The target was a chalcone isomerase domain-containing protein from Shewanella.

Target sequence: MVNMGYSVVNRTILLTVFMFSAACLAQEGPVEELTDTIPPNPTPDLPSTVDAQVEQSFAASVASFQEVGRGEMQWWWFTLYRARLLTPDGAYRQGQYPLVLDIEYYQDIPSSRLLEATLDQWQHLGLDDNRQLLWQTTLSELWPDVTEGDKLSLKVMSPQVSQFYFNGKPLSKAMPAGFSDDFLSIWLSDQTSRPDLRKQLLGEVACDC

Starting minibinder sequence: KTDRERMQEFQADYLAEMKAASPARKRELYEQFARQYHRGMEKGRIPKQLAELVREFYLLLRRMAQ

Here is the predicted structure of the unmutated complex.
Amino acid sequence: MVNMGYSVVNRTILLTVFMFSAACLAQEGPVEELTDTIPPNPTPDLPSTVDAQVEQSFAASVASFQEVGRGEMQWWWFTLYRARLLTPDGAYRQGQYPLVLDIEYYQDIPSSRLLEATLDQWQHLGLDDNRQLLWQTTLSELWPDVTEGDKLSLKVMSPQVSQFYFNGKPLSKAMPAGFSDDFLSIWLSDQTSRPDLRKQLLGEVACDC
Amino acid sequence: KTDRERMQEFQADYLAEMKAASPARKRELYEQFARQYHRGMEKGRIPKQLAELVREFYLLLRRMAQ
Repeated sequence: MVNMGYSVVNRTILLTVFMFSAACLAQEGPVEELTDTIPPNPTPDLPSTVDAQVEQSFAASVASFQEVGRGEMQWWWFTLYRARLLTPDGAYRQGQYPLVLDIEYYQDIPSSRLLEATLDQWQHLGLDDNRQLLWQTTLSELWPDVTEGDKLSLKVMSPQVSQFYFNGKPLSKAMPAGFSDDFLSIWLSDQTSRPDLRKQLLGEVACDC
Repeated sequence: KTDRERMQEFQADYLAEMKAASPARKRELYEQFARQYHRGMEKGRIPKQLAELVREFYLLLRRMAQ
């Protein structure tokens, strides 16, 4: 038997951990005269003002939601991201809305690698090729690169309407009908490549994360 | 490929990026690796057969980022 989607995702993530795409381009001149004391300690204020408004908008929209469960995606000993599944009453029932998949990244991942990993999981699940191509086209124009600490969330209001948020700010397009079921199947299908993560997201197994 | 061979390829690519990076970027790359290394140690996730290889690499990156 060959590598499952798990193995393919690991290879894709391994390349992302090598940081061939984003990290090299982020070089800046100043060597870091300031690095000596950079450890960000001051009860910093700065981005919190603007980001707080954006985060309050998303956070307010899910303030009454409760966590169903949370889990970690790992590659070898690396934590790639932590995910939470949220619903209004903290229970997951297939086909019931609204719900939120909330992902916080622990690694820098270029959007091209996020898309590759997503396509690999859809291939593993046997998703129709035409739907994979449709979603690939849509996501390639939408998803940003992520860096450690970034959050990418999908709020699903119905099978026809879902919205990505990046660090609390809505991305430019809502997702079309059918997308959210296909996307969530990566984590919630009985055929997921990560059944341990599925159990964690569904609250069946605790995650110390 | 074996796990050791994959780790060595990962380390070679990481090291090449470190060598090409500005001092500020070297610091960022080291700190990102260090957080994962310490989390992996804390959670007991680093395979024993790779532990010395990974520790030596962590120490190398730390020296390069100084």

All structures and binding changes described here were predicted by computation, and none was measured.

The starting design served as the first template. The edit E9R, in helix 1 of the binder, left predicted binding essentially unchanged. Neither glutamate nor arginine made a lasting contact with the target, which probably explains why the charge reversal was tolerated. Elsewhere, the salt bridge from binder K43 to target D208 was lost without evident cost. The edit was not kept.

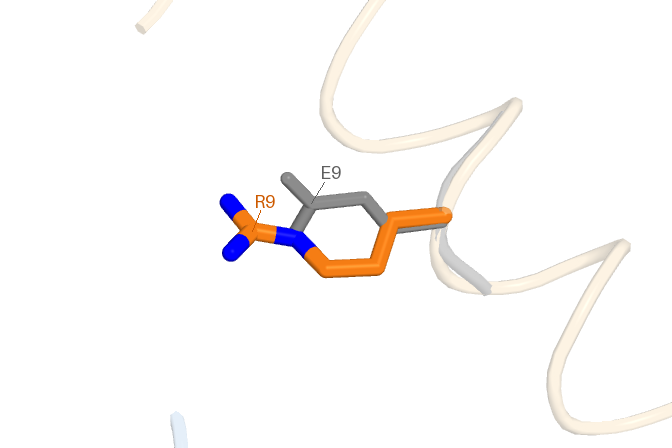
E9R is shown with the old side chain in gray and the new one in orange; target residues, blue in close-ups, are too distant to appear here. In every panel, a dashed line is a polar contact in that particular model; the text counts only contacts that most of the models share.

With R35N, in helix 2, the modelled interface deteriorated. The template's arginine had formed a salt bridge with E148 in a target loop, whereas the variant could not be placed reliably on the target. Asparagine is shorter and uncharged, so loss of that pairing was a plausible cause. R35 was retained.

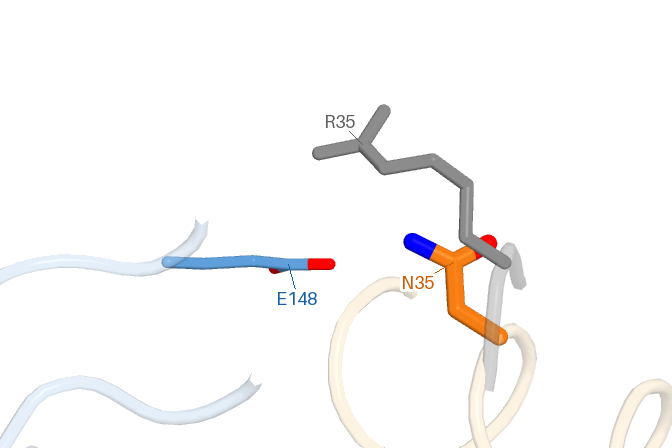
R35N is shown beside target E148.

R45V, in the loop after helix 2, also weakened predicted binding. Binder R45 had paired with target E72, hydrogen-bonded to target T79 and lain against target Q74 and W77. The variant's binding position was uncertain, but a short, nonpolar valine could presumably supply neither the reach nor the polar bonds of arginine. The template stayed as it was.

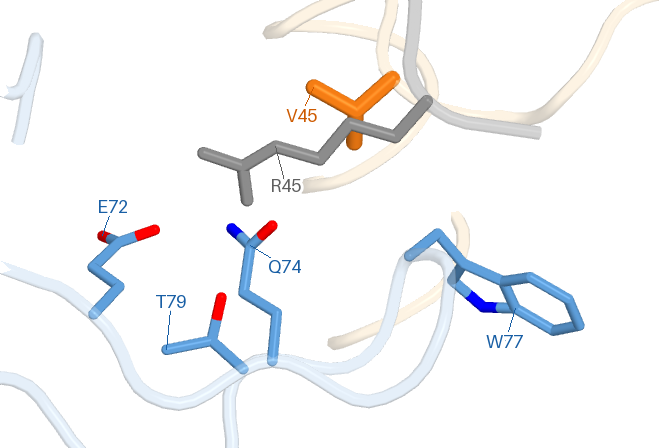
R45V is shown with target E72, Q74, W77 and T79.

The helix 2 edit Q36T was expected to reduce affinity sharply. Glutamine had rested against target F78 while hydrogen-bonding to the backbone of target T79 and Y106. No dependable complex was obtained with threonine. Although polar, it was probably too short to reach those backbone groups, and its branching near the main chain is generally less suited to a helix. The edit was dropped.

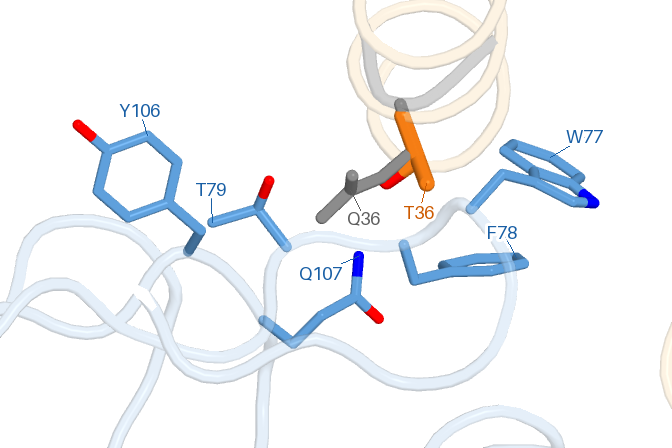
Q36T is overlaid on the template's pose, with target W77, F78, T79, Y106 and Q107.

Predicted binding was weaker with R45T, in the binder's loop. Threonine only grazed target Q74, W76 and W77 and did not reproduce arginine's bonds to target E72 and T79. The salt bridge between binder K43 and target D208 also disappeared. Together with the valine result, this suggested that a small side chain, polar or not, was a poor substitute for a long, positive one. R45 remained.

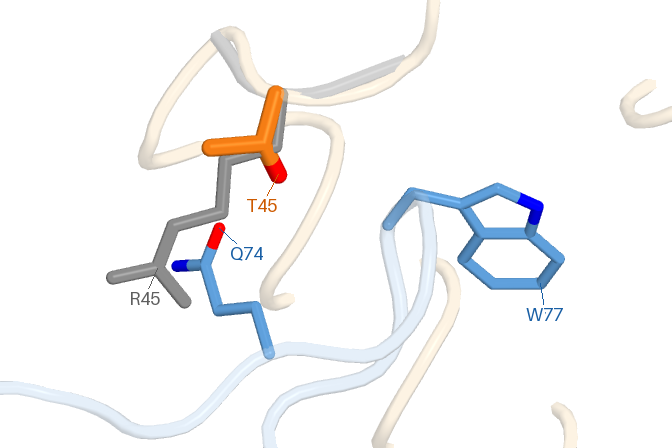
R45T is shown next to target Q74 and W77.

Q36L, in helix 2, caused the modelled interface to deteriorate severely. The variant had no well-defined position on the target, so its contacts could not be assessed. Leucine is close to glutamine in size, but its side chain cannot hydrogen-bond to the backbone of target T79 and Y106, and it apparently offered nothing that made up for this. It was not adopted.

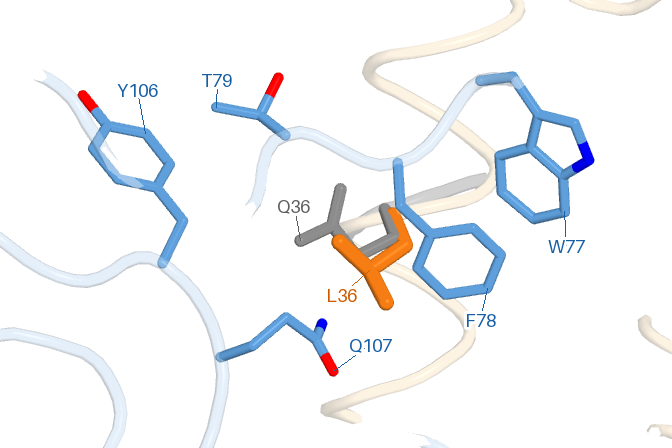
Q36L is superimposed on the template's pose near target W77, F78, T79, Y106 and Q107.

At the same position, Q36F was expected to leave affinity about the same. Phenylalanine gave up glutamine's hydrogen bonds but, in a shifted pose, nestled against target W75, W76, W77 and F78 and made a backbone hydrogen bond to W77. Binder R39 gained contact with target F78, and binder P47 with target W77. In exchange, binder F10 parted from target F78, binder F33 from target W77, and binder R35 from target E148. Aromatic packing may have provided compensation that threonine and leucine could not. With no net gain, the template kept Q36.

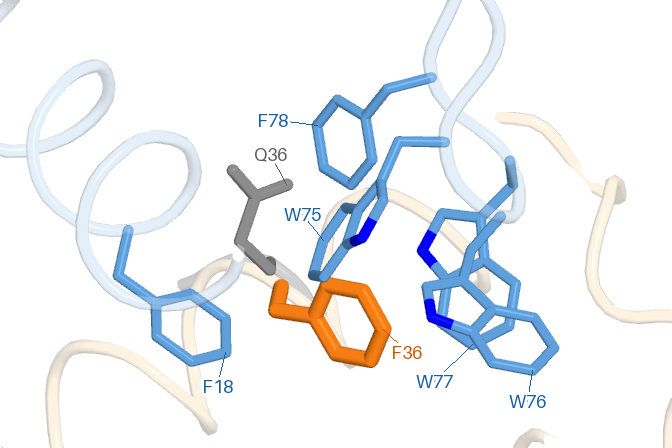
Q36F is shown among target F18, W75, W76, W77 and F78.

K43E, near the end of helix 2, made predicted binding much weaker and was discarded. Lysine had engaged target D208 through both a salt bridge and a hydrogen bond to its backbone, while the variant gave no trustworthy arrangement. Because that salt bridge had vanished harmlessly in the E9R variant, repulsion between the new glutamate and the acidic target surface may have mattered more than the missing bond.

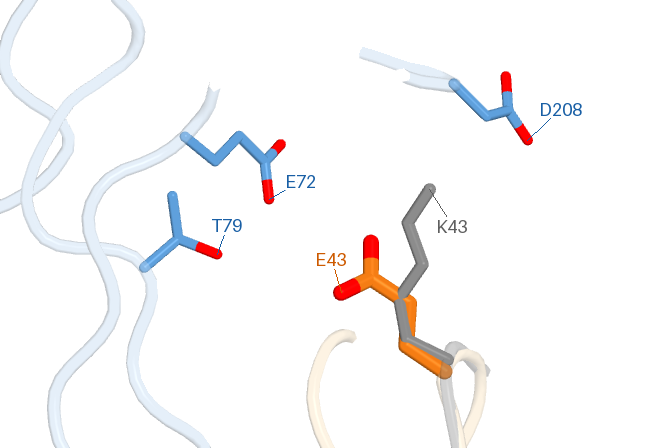
K43E is laid onto the template's pose, with target E72, T79 and D208.

With R6E, in helix 1, the modelled interface improved greatly. Arginine had contacted only target W76, whereas glutamate lay against both W75 and W76. Binder M7 also gained contact with target W75, and binder P47 with target W76, although binder F33 lost target W77. The shorter side chain may have let helix 1 settle more closely around the tryptophans, but the effects of size and charge could not be separated. This variant became the template.

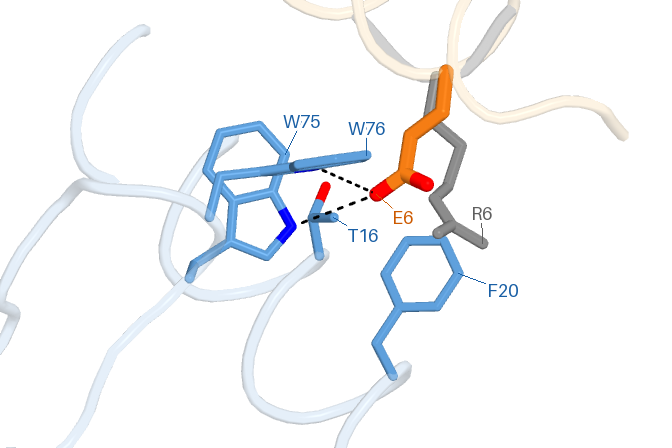
R6E is shown with target T16, F20, W75 and W76.

On the new template, the helix 3 edit V54R was expected to reduce affinity. Arginine touched target W77, as valine had, but the binder moved. Binder Q32 and Q36 gained hydrogen bonds to target Q107, and binder F33 regained target W77. Meanwhile, binder M7 lost target W75, and binder R39 lost its bonds to target E72 and T79. A long, charged residue seemed to fit beside the tryptophan only at the expense of contacts elsewhere, and V54 was kept.

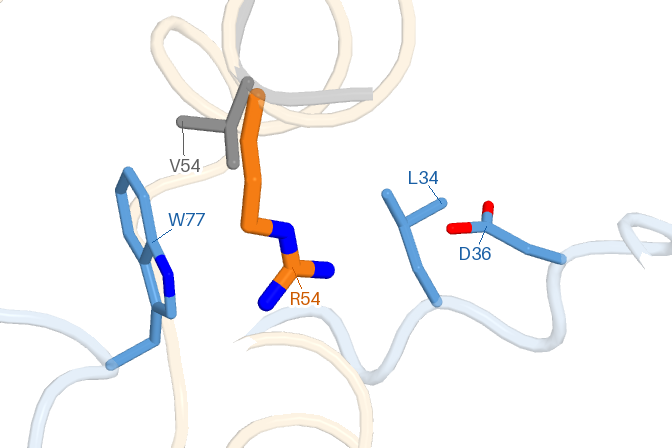
V54R is shown with target L34, D36 and W77.

E17R, in helix 1, made no appreciable difference to predicted binding. Glutamate had rested on target V8, while arginine met target C24 in an altered pose. Binder D3 and E6 formed salt bridges with target R11, and binder D13 reached target M19. These added contacts brought no net benefit, for reasons the model left unclear, and the edit was not carried forward.

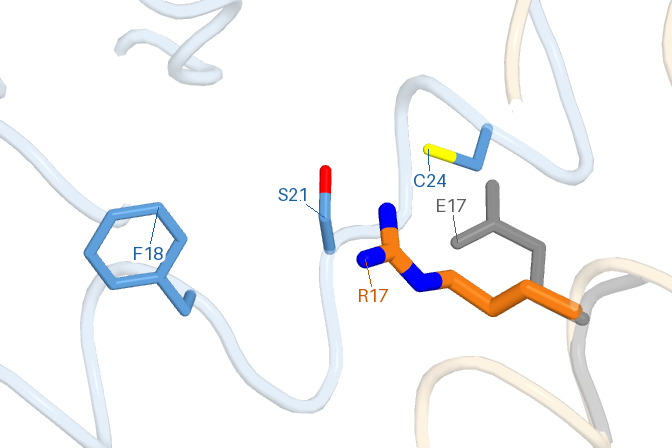
E17R is shown near target F18, S21 and C24.

The modelled interface was likewise no better or worse with E17K. Lysine exchanged the contact with target V8 for packing against target F20 and a hydrogen bond to the backbone of target F18. The pose shifted again, pairing binder D3 with target R11 and bringing binder F10 and D13 against target L15 and M19, respectively. Since glutamate, arginine and lysine fared alike, charge at this position appeared to matter little. E17 stayed.

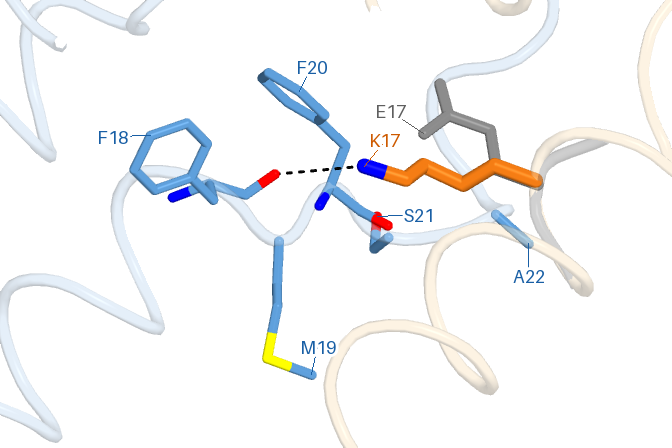
E17K is shown alongside target F18, M19, F20, S21 and A22.

Y37F, in helix 2, had little effect on expected affinity. Tyrosine had made only glancing contact with target W77, and phenylalanine lay against target I38 after a change in pose. The tyrosine hydroxyl thus seemed dispensable, but removing it offered no advantage, and the template was unchanged.

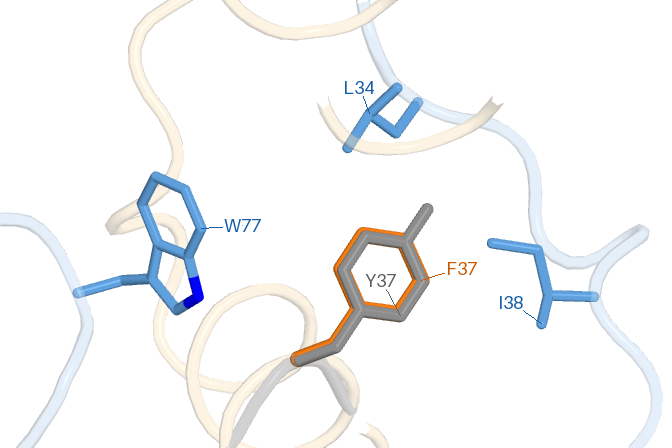
Y37F is shown with target L34, I38 and W77.

Predicted binding became far weaker with G40I, also in helix 2. Glycine had just brushed target W77, whereas isoleucine pressed against both W77 and F78. The binder shifted, and although its Q32 gained contact with target Q107, its M7 lost target W75, its R45 lost target W77, and its K43 lost the salt bridge to target D208. Glycine's lack of a side chain probably allowed a close approach that the added bulk prevented. The edit was rejected.

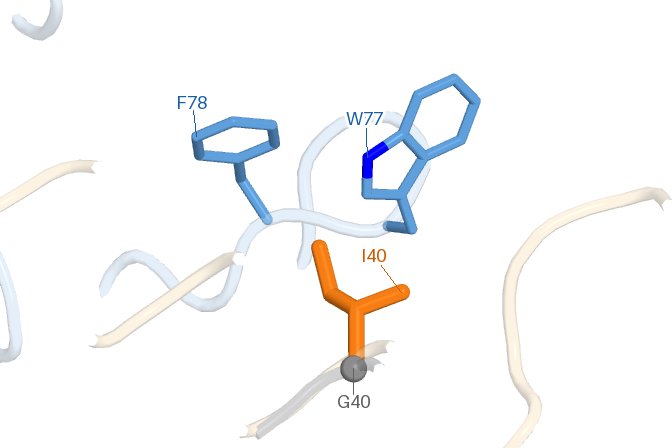
G40I is shown beside target W77 and F78.

The neighbouring edit R39I was expected to reduce affinity substantially. Arginine had formed a salt bridge with target E72, hydrogen-bonded to target T79 and leaned on target Y106, while isoleucine held no consistent contact. Binder Q36 also lost its hydrogen bond to the backbone of target Y106, and binder M7 separated from target W75. The length and charge of arginine likely helped hold helix 2 against the target's strands, and R39 was retained.

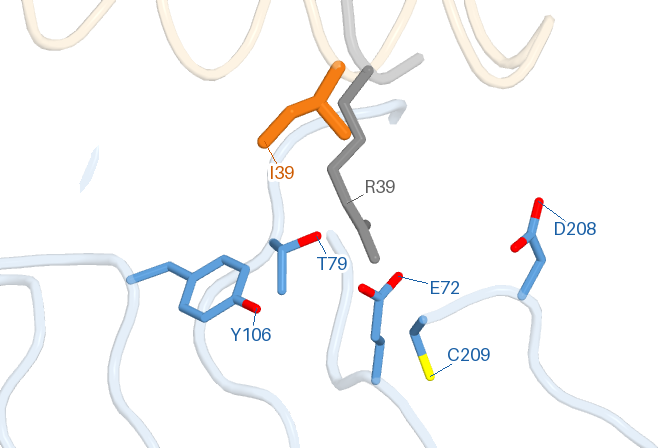
R39I is shown with target E72, T79, Y106, D208 and C209.

With Y14M, in helix 1, predicted binding stayed level with the template. Tyrosine had lacked a persistent partner, whereas the flexible, nonpolar methionine reached target F18 and M19. Binder E6 gained packing and a salt bridge with target R11, and binder F10 met target L15, but binder M7 lost target W75. The gains may have been weak or offset by that loss. The edit was set aside.

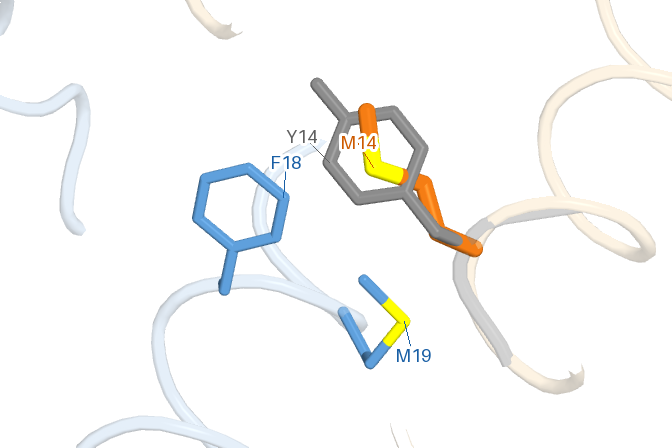
Y14M is shown next to target F18 and M19.

M7I, in helix 1, was expected to enhance affinity. Isoleucine contacted target W75, W76 and W77 just as methionine had, so its partners alone did not explain the gain. Further along the helix, binder F10 picked up target V9, and binder D13 formed a hydrogen bond to target T12. The less flexible, branched side chain may have seated helix 1 more favorably while preserving its hydrophobic packing. The edit was kept.

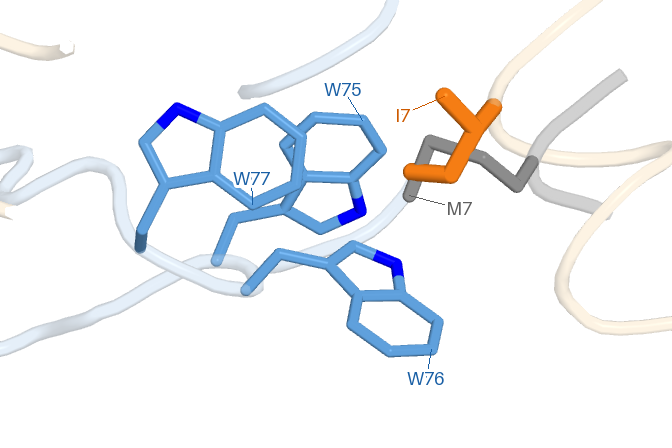
M7I is shown with target W75, W76 and W77.

The best design overall combined R6E and M7I. Its predicted binding was much stronger than that of the starting design, and its interface was modelled with confidence.

Final sequence: KTDREEIQEFQADYLAEMKAASPARKRELYEQFARQYHRGMEKGRIPKQLAELVREFYLLLRRMAQ

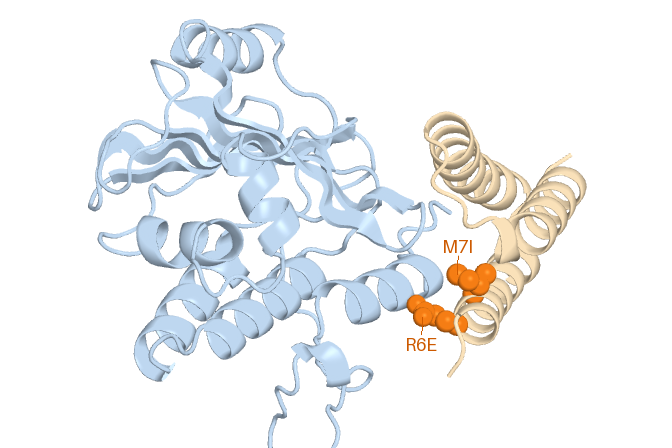
The whole final complex is shown with the target in pale blue, the binder in pale orange and the side chains introduced by R6E and M7I as orange spheres.

Taken together, the predictions favored a binder that fitted closely around the target's aromatic stretch from W75 to F78. On binder helix 1, they preferred glutamate to arginine at position 6 and isoleucine to methionine at position 7, with F10 bridging that stretch and target V9 and I13. Nonpolar binder residues F33, I46, P47, L50 and V54 completed the packing, although of these only V54 was varied.

The predictions also favored long, positive side chains facing the target's acidic residues: binder R35 for target E148, binder R39 and R45 for target E72, and binder K43 for target D208. Binder position 36 was suited by a glutamine bonded to the target backbone, and phenylalanine was the only tested substitute to match it, in a different pose. They argued against shorter neutral residues at binder positions 35, 39 and 45, a negative charge at 43, threonine or leucine at 36, bulk at 40 and arginine at 54. The edits at binder positions 9, 14, 17 and 37 were tolerated, but the new contacts that some of them made did not strengthen predicted binding.